The target is holo-[acyl-carrier-protein] synthase from Nitrosomonas europaea: MIYGIGTDLVDPARIASSLERYGEQFARRVLADSEWPDYLEHIKPALFLAKRFAAKEAFSKATGTGLRAPVMFGNMAVQHDSQGKPYFEFQQELAEWIGQRGITRHHLSISDELTMVSAFVVLEK

The starting design is a 79-residue minibinder: QLPNDRAVVLFIIFAEQFRKRAAAALSPAQRDRLDSLDDAKMLDEDFDEEDARALLRELTAEFGPFFDDEDRRFAARFQ

The binder's first helix lies across a hydrophobic patch formed by target Phe26, Phe53, Leu67 and Phe73, beside target Glu57. Its second helix meets target Arg21 and Tyr22, and its N-terminal loop runs past target Arg28 and Arg29. All complexes here are modeled, so structures and binding outcomes alike are predictions rather than measurements.

Each variant is made from the incumbent, the best design so far. Residues belong to the binder unless marked as the target's.

## Positions 1, 3 and 35

Gln1 has no steady contact, Pro3 grazes target Arg29, and Asp35 forms a salt bridge with target Arg21. Do asparagine, glycine and alanine in their respective places weaken binding?

No, predicted binding is comparable, and the incumbent stays. Asn1 and Gly3 brush target Met72. Positions 35 and 39 both lose their bridges to target Arg21, perhaps offset by new contacts from Asn4 and Asp5.

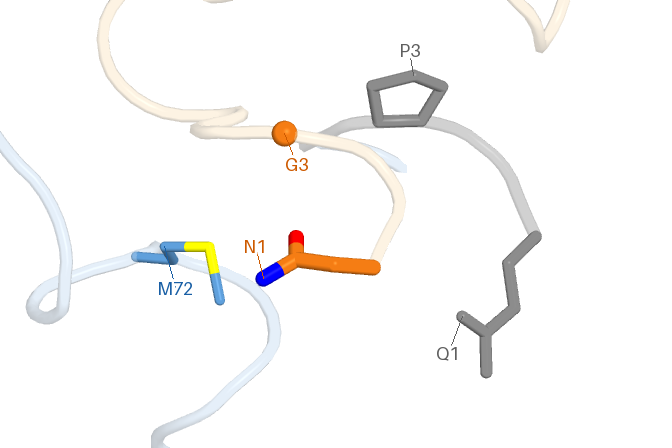
Asparagine and glycine in place of Gln1 and Pro3 near target Met72, with old side chains gray, new ones orange and target residues blue. In every panel, a dashed line is a polar contact in that particular model; the description keeps to bonds found in a majority of the models.

## Positions 3, 5 and 42

Pro3 and Asp5 skim target Arg29 and Met72 respectively, while Met42 rests against target Tyr22. Which way does affinity move with glycine, glutamate and isoleucine in their places?

Probably downward, by prediction. Ile42 keeps the tyrosine contact and Gly3 hydrogen-bonds to the backbone of target Leu67. Asp44 loses its backbone bond to target Arg29, a possible cost, though no single change can be blamed.

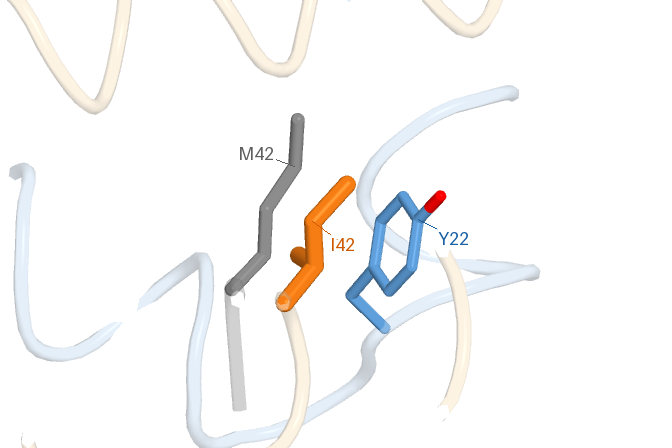
Isoleucine in place of Met42, beside target Tyr22.

## Positions 3, 5 and 24

Is it an improvement to put glycine and glutamate in place of the lightly engaged Pro3 and Asp5, with proline in place of Ala24, which has no steady contact?

No, predicted binding is on par. The Gly3 backbone hydrogen-bonds to target Arg29, and Glu5 grazes target Phe73. Pro24 stays off the interface, which may be why a helix-breaking residue is tolerated.

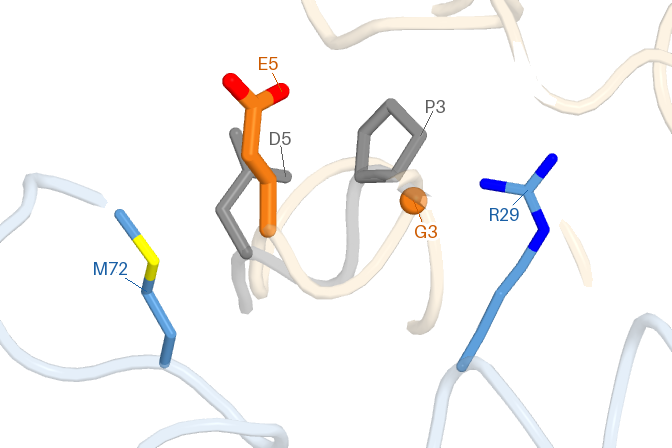
Glycine and glutamate in place of Pro3 and Asp5, with target Arg29 and Met72.

## Lysine at position 4

With lysine in place of Asn4, which lies against target Arg29, how does the binder compare with the incumbent?

It is predicted to bind comparably. Lys4 forms a salt bridge with target Asp33 and hydrogen-bonds to the backbone of target Arg28, Leu31 and Phe73. The cost of ordering and desolvating a flexible, charged side chain may cancel these gains.

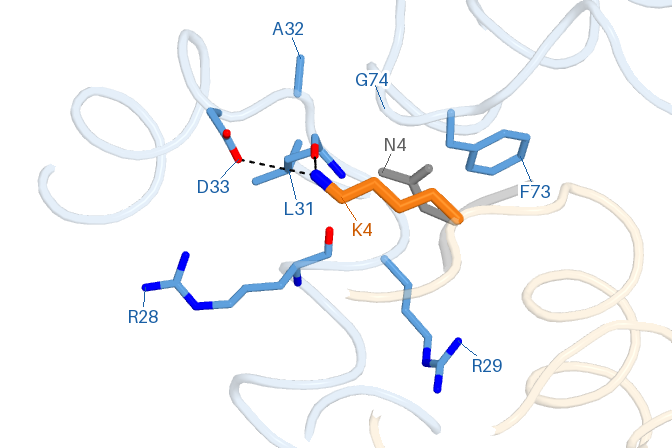
Lysine in place of Asn4, among target Arg28, Arg29, Leu31, Asp33 and Phe73.

## Histidine at position 17

Does histidine in place of Gln17, which leans on target Arg14, make a poorer binder?

Yes, the prediction is poorer. His17 adds a hydrogen bond to that arginine, but Arg6 loses contact with target Ser60 and Leu67 and its bond to target Gly66. The ring may shift the helix and unsettle Arg6.

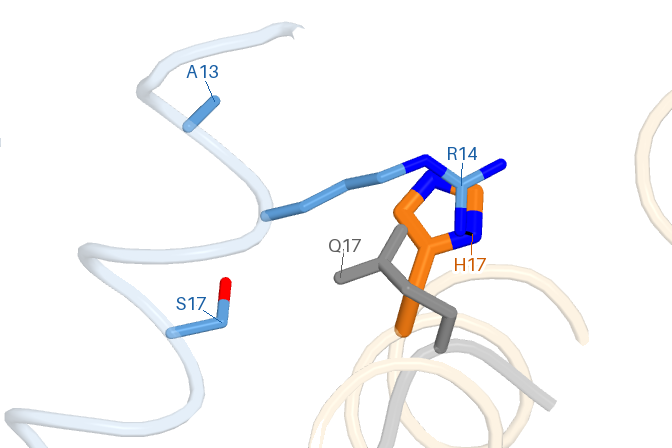
Histidine in place of Gln17, with target Arg14 and Ser17.

## Positions 5, 38 and 42

Asp5 brushes target Met72, Asp38 skims target Arg21 and Tyr22, and Met42 rests on that tyrosine. Is it true that glutamate, glutamine and isoleucine in their respective places weaken binding?

No, predicted binding is slightly stronger, and this variant becomes the incumbent. Glu5 has no steady contact, Gln38 grazes target Tyr22, and Ile42 sits against it. Asp39 gains a hydrogen bond to the same ring's residue. Since Glu5, Ile42 and that bond also appear in the probably weaker variant above, the contacts leave this gain unexplained.

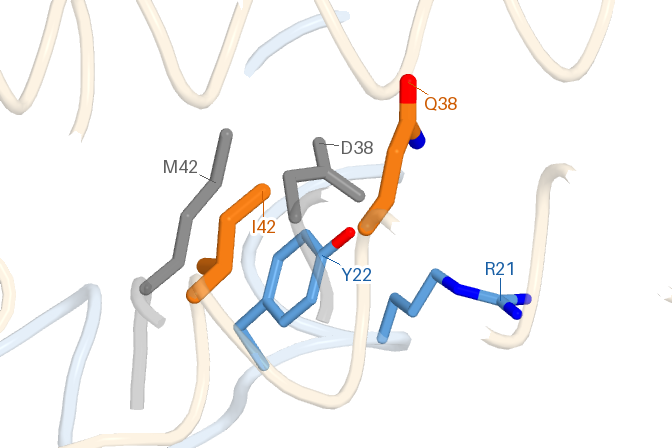
Isoleucine and glutamine in place of Met42 and Asp38, with target Arg21 and Tyr22.

## Methionine at position 4

Where does affinity go with methionine in place of Asn4, which has no steady contact in this incumbent?

Downward, in the prediction. Met4 only skims target Leu67 and Met72, although Gln1 gains contacts around target Gly74. A hydrophobic side chain may find too little burial here.

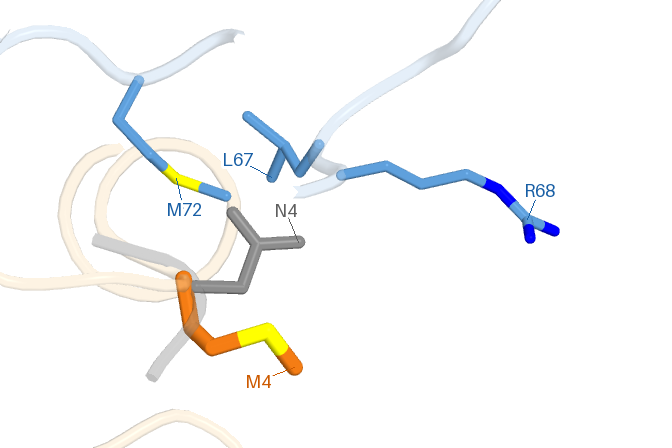
Methionine in place of Asn4, near target Leu67, Arg68 and Met72.

## Positions 1, 2 and 35

Gln1 and Leu2 now lack steady contacts, while Asp35 pairs with target Arg21. Are asparagine, phenylalanine and alanine in their respective places an improvement?

Yes, predicted binding improves, and all three changes carry forward. Phe2 settles against target Met72, Asn1 stays free, and Ala35 gives up the salt bridge. The larger aromatic surface is a plausible source of the gain, but this variant does not isolate it.

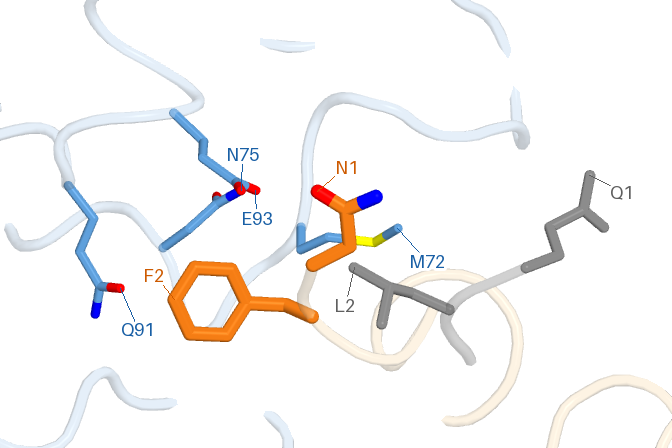
Phenylalanine and asparagine in place of Leu2 and Gln1, with target Met72 and Asn75.

## Leucine at position 78

Is the binder poorer with leucine in place of Phe78, which only grazes target Leu67?

No, it is predicted to be slightly better and becomes the incumbent. Leu78 makes the same glancing contact, so the effect may be indirect. Phe2 moves from target Met72 to target Gln25 and Arg28, and the Pro3 backbone gains a hydrogen bond to target Arg29.

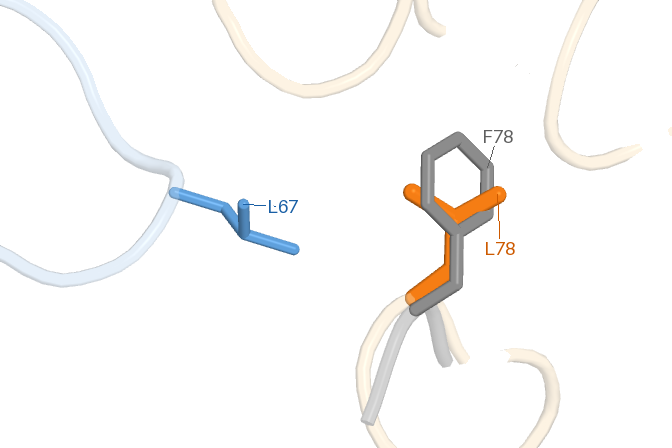
Leucine in place of Phe78, beside target Leu67.

## Glycine at position 3

How does binding compare with glycine in place of Pro3, whose backbone bonds to target Arg29?

It is predicted to be much the same, so proline stays. Gly3 brushes target Met72, Phe2 leaves target Gln25 and Arg28, and Asn4 bonds to the backbone of target Leu67 and Ala69. The loop seems to have alternative arrangements of similar worth.

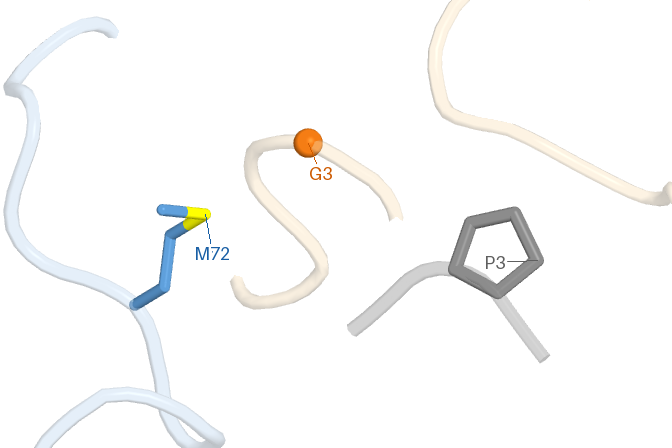
Glycine in place of Pro3, near target Met72.

## Positions 2, 45 and 65

Phe2 lies against target Gln25, Arg28 and Arg29, Glu45 skims target Gln25 and Arg29, and Pro65 has no steady contact. Do leucine, proline and glycine in their respective places improve on the incumbent?

No, predicted binding is level. Leu2 rests on target Met72, while contacts at positions 45 and 65 are unchanged. A new salt bridge from Glu5 to target Arg29 may compensate for bonds lost by Pro3 and Asn4.

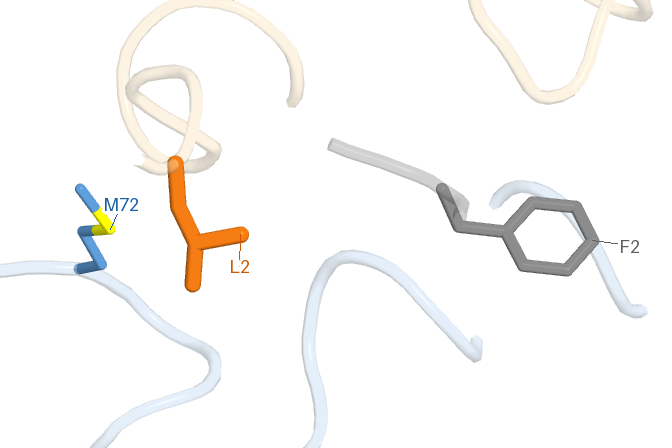
Leucine in place of Phe2, beside target Met72.

## Positions 9, 17 and 77

Val9 nestles among target Arg29, Phe53 and Phe73, Gln17 meets target Arg14, and Arg77 meets target Leu67. Which way does affinity move with tyrosine, tryptophan and serine in their respective places?

Steeply downward, by prediction. The binder cannot be placed reliably, so its new contacts are unknown. Tyrosine may overfill the valine's space, though either of the other changes could contribute.

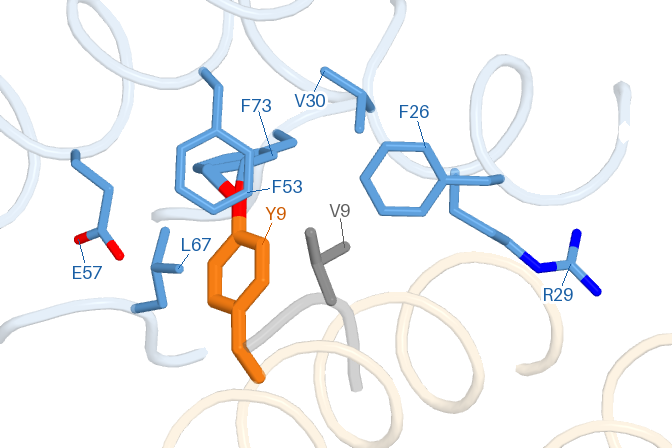
Tyrosine in place of Val9, with target Phe26, Arg29, Phe53 and Phe73.

## Positions 2, 5 and 35

Phe2 covers target Gln25, Arg28 and Arg29, Glu5 brushes target Met72 and Phe73, and Ala35 grazes target Arg21. Is it an improvement to have leucine in place of Phe2 and aspartate in place of the other two?

No, it is a predicted step backward. Leu2 keeps only target Arg29, while Asp5 and Asp35 form salt bridges with target Arg29 and Arg21 respectively. These apparently fail to repay the reduced packing and the backbone bonds lost by Pro3 and Asn4.

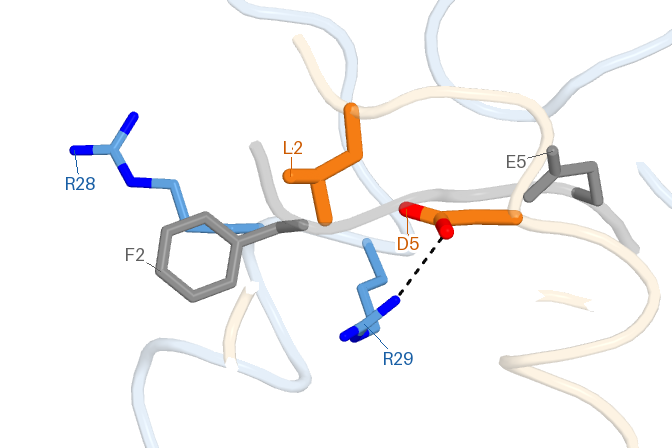
Leucine and aspartate in place of Phe2 and Glu5, with target Arg28 and Arg29.

## Positions 4, 6 and 47

Asn4 contacts target Arg29 and Phe73. Arg6 pairs with target Glu57, hydrogen-bonds to target Ser60 and Gly66, and lies along target Leu67 and Phe73. The Phe47 backbone bonds to target Arg29. How does the binder fare with methionine, valine and glutamate in their respective places?

It is predicted to bind far worse. The pose changes, with Met4 against target Glu57, Val6 against target Phe26 and Phe53, and Glu47 disengaged. Valine cannot supply arginine's reach, charge or side-chain hydrogen bonds, a likely cause that is not tested alone.

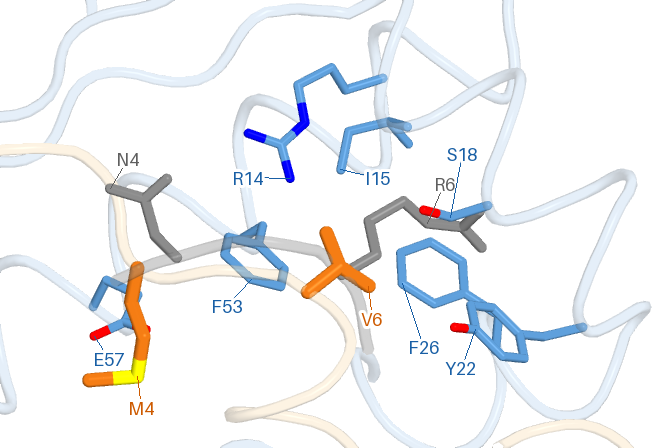
Valine and methionine in place of Arg6 and Asn4, with target Phe26, Phe53 and Glu57.

## Positions 2, 3 and 4

Phe2, Pro3 and Asn4 all engage target Arg29, and between them reach target Gln25, Arg28 and Phe73. Do leucine, glycine and alanine in their respective places make a poorer binder?

Yes, predicted binding falls. Leu2 touches target Arg28, and Gly3 and Ala4 make backbone bonds to target Arg28, Arg29, Phe73 and Gly74. However, Val8 and Phe47 lose their hold on target Arg29, and a more flexible loop may cost more to order.

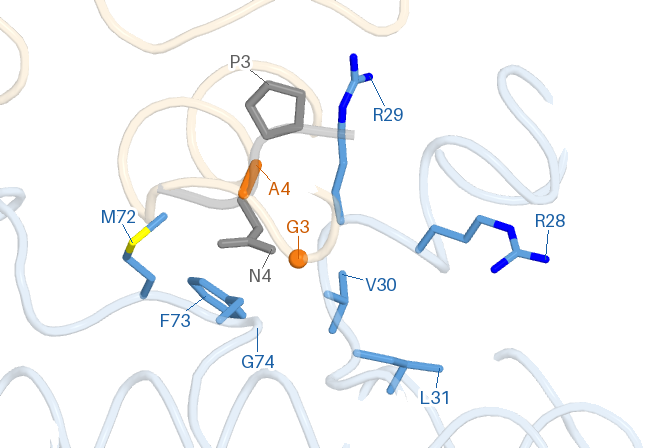
Alanine and glycine in place of Asn4 and Pro3, with target Arg28, Arg29, Phe73 and Gly74.

## Positions 4, 35 and 45

Asn4 engages target Arg29 and Phe73, Ala35 skims target Arg21, and Glu45 brushes target Gln25 and Arg29. Is it true that aspartate, serine and proline in their respective places weaken binding?

Yes, according to the prediction. Ser35 hydrogen-bonds to target Arg21, but Asp4 merely grazes target Leu67. Phe2 loses target Gln25 and Arg28 and Pro3 loses its backbone bond, so displacement of the loop may be responsible.

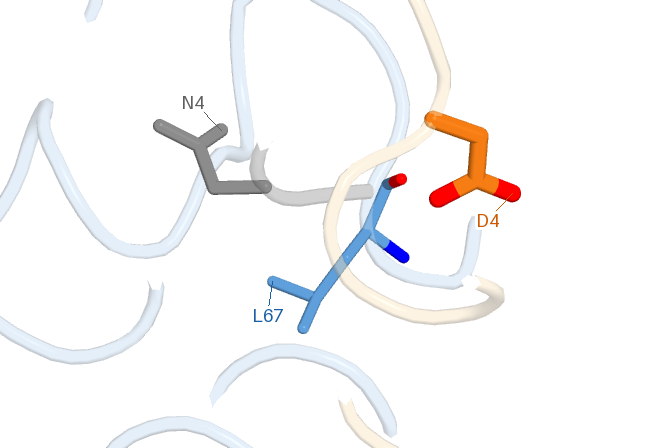
Aspartate in place of Asn4, near target Leu67.

## Leucine at position 2

Which way does affinity move when the only change is leucine in place of Phe2, the ring lying on target Gln25, Arg28 and Arg29?

Predicted affinity drops. Leu2 turns to target Met72, Pro3 loses its bond to target Arg29, and Asn4 shifts toward target Leu67 and Arg68. This isolates a benefit of phenylalanine, perhaps its broad face against long target side chains, though accompanying changes can evidently make up for its loss.

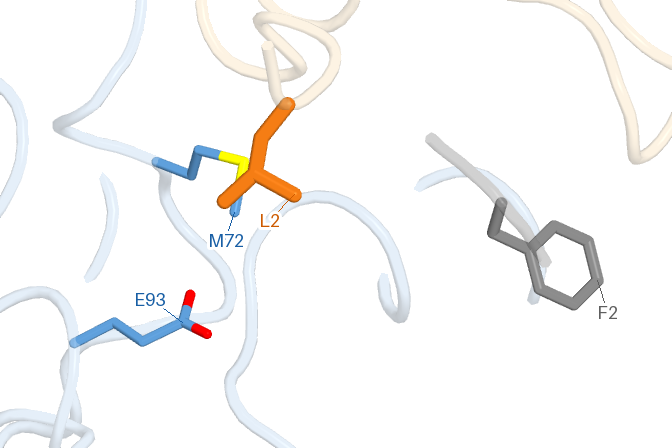
Leucine in place of Phe2, with target Met72 and Glu93.

## Positions 2, 3 and 26

Phe2 rests on target Gln25, Arg28 and Arg29, Pro3 bonds to the last of these, and Leu26 has no steady contact. Is the binder poorer with leucine, glycine and methionine in their respective places?

No, it is predicted to be equivalent, and the incumbent stays. Leu2 meets target Arg28, the Leu2 and Gly3 backbones bond to target Arg29, and Met26 remains off the interface. Glycine may help the loop accommodate leucine here, although the same pair fares worse alongside Ala4.

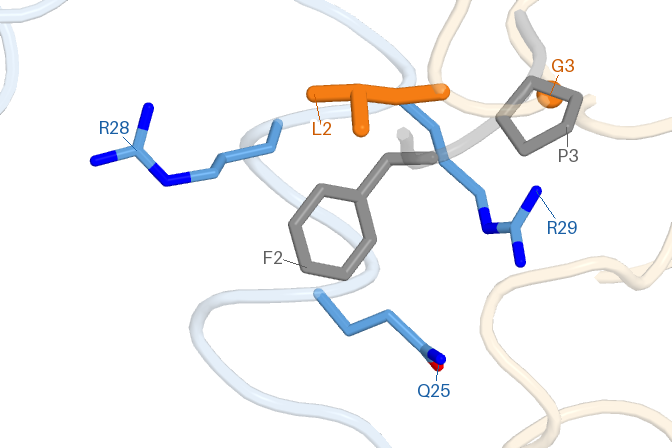
Leucine and glycine in place of Phe2 and Pro3, with target Gln25, Arg28 and Arg29.

## What does this target want from a binder?

The best design is the variant that introduces Leu78, and it also carries Asn1, Phe2, Glu5, Ala35, Gln38 and Ile42: NFPNERAVVLFIIFAEQFRKRAAAALSPAQRDRLASLQDAKILDEDFDEEDARALLRELTAEFGPFFDDEDRRFAARLQ

It is predicted to bind far better than the starting design, with moderate confidence in the modeled interface.

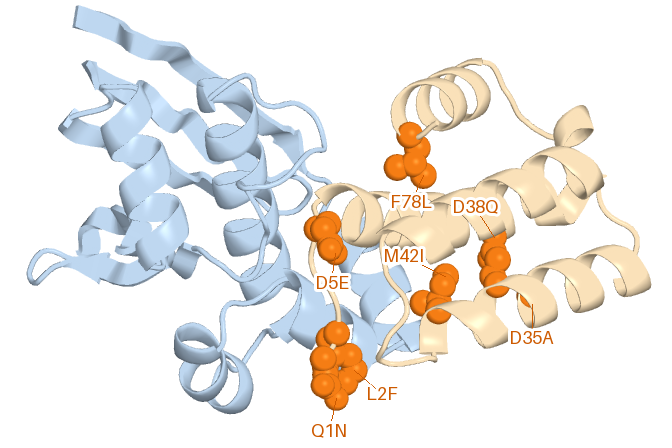
The final complex, with the target pale blue, the binder pale orange and side chains that differ from the start as orange spheres.

The predictions favor keeping the first helix's binding face. Aliphatic Val9, Leu10, Ile12 and Ile13 cover the target's aromatic patch, while Arg6 reaches target Glu57, Ser60 and Gly66. The largest predicted losses come in variants that enlarge Val9 or replace Arg6, each alongside other changes. At position 17, glutamine is favored over histidine.

Around this core, the best model places acidic Glu16 and Asp39 against target Arg21, and hydrophobic Ile42 and Leu43 against target Tyr22. The backbones of Pro3, Asp44 and Phe47 bond to target Arg29. In the N-terminal loop, the predictions favor an aromatic residue at position 2 and asparagine or lysine at position 4, where methionine fares worse.

They give little reason to chase extra salt bridges or hydrogen bonds at the rim, which repeatedly appear without any gain in predicted binding, often as existing contacts slip away.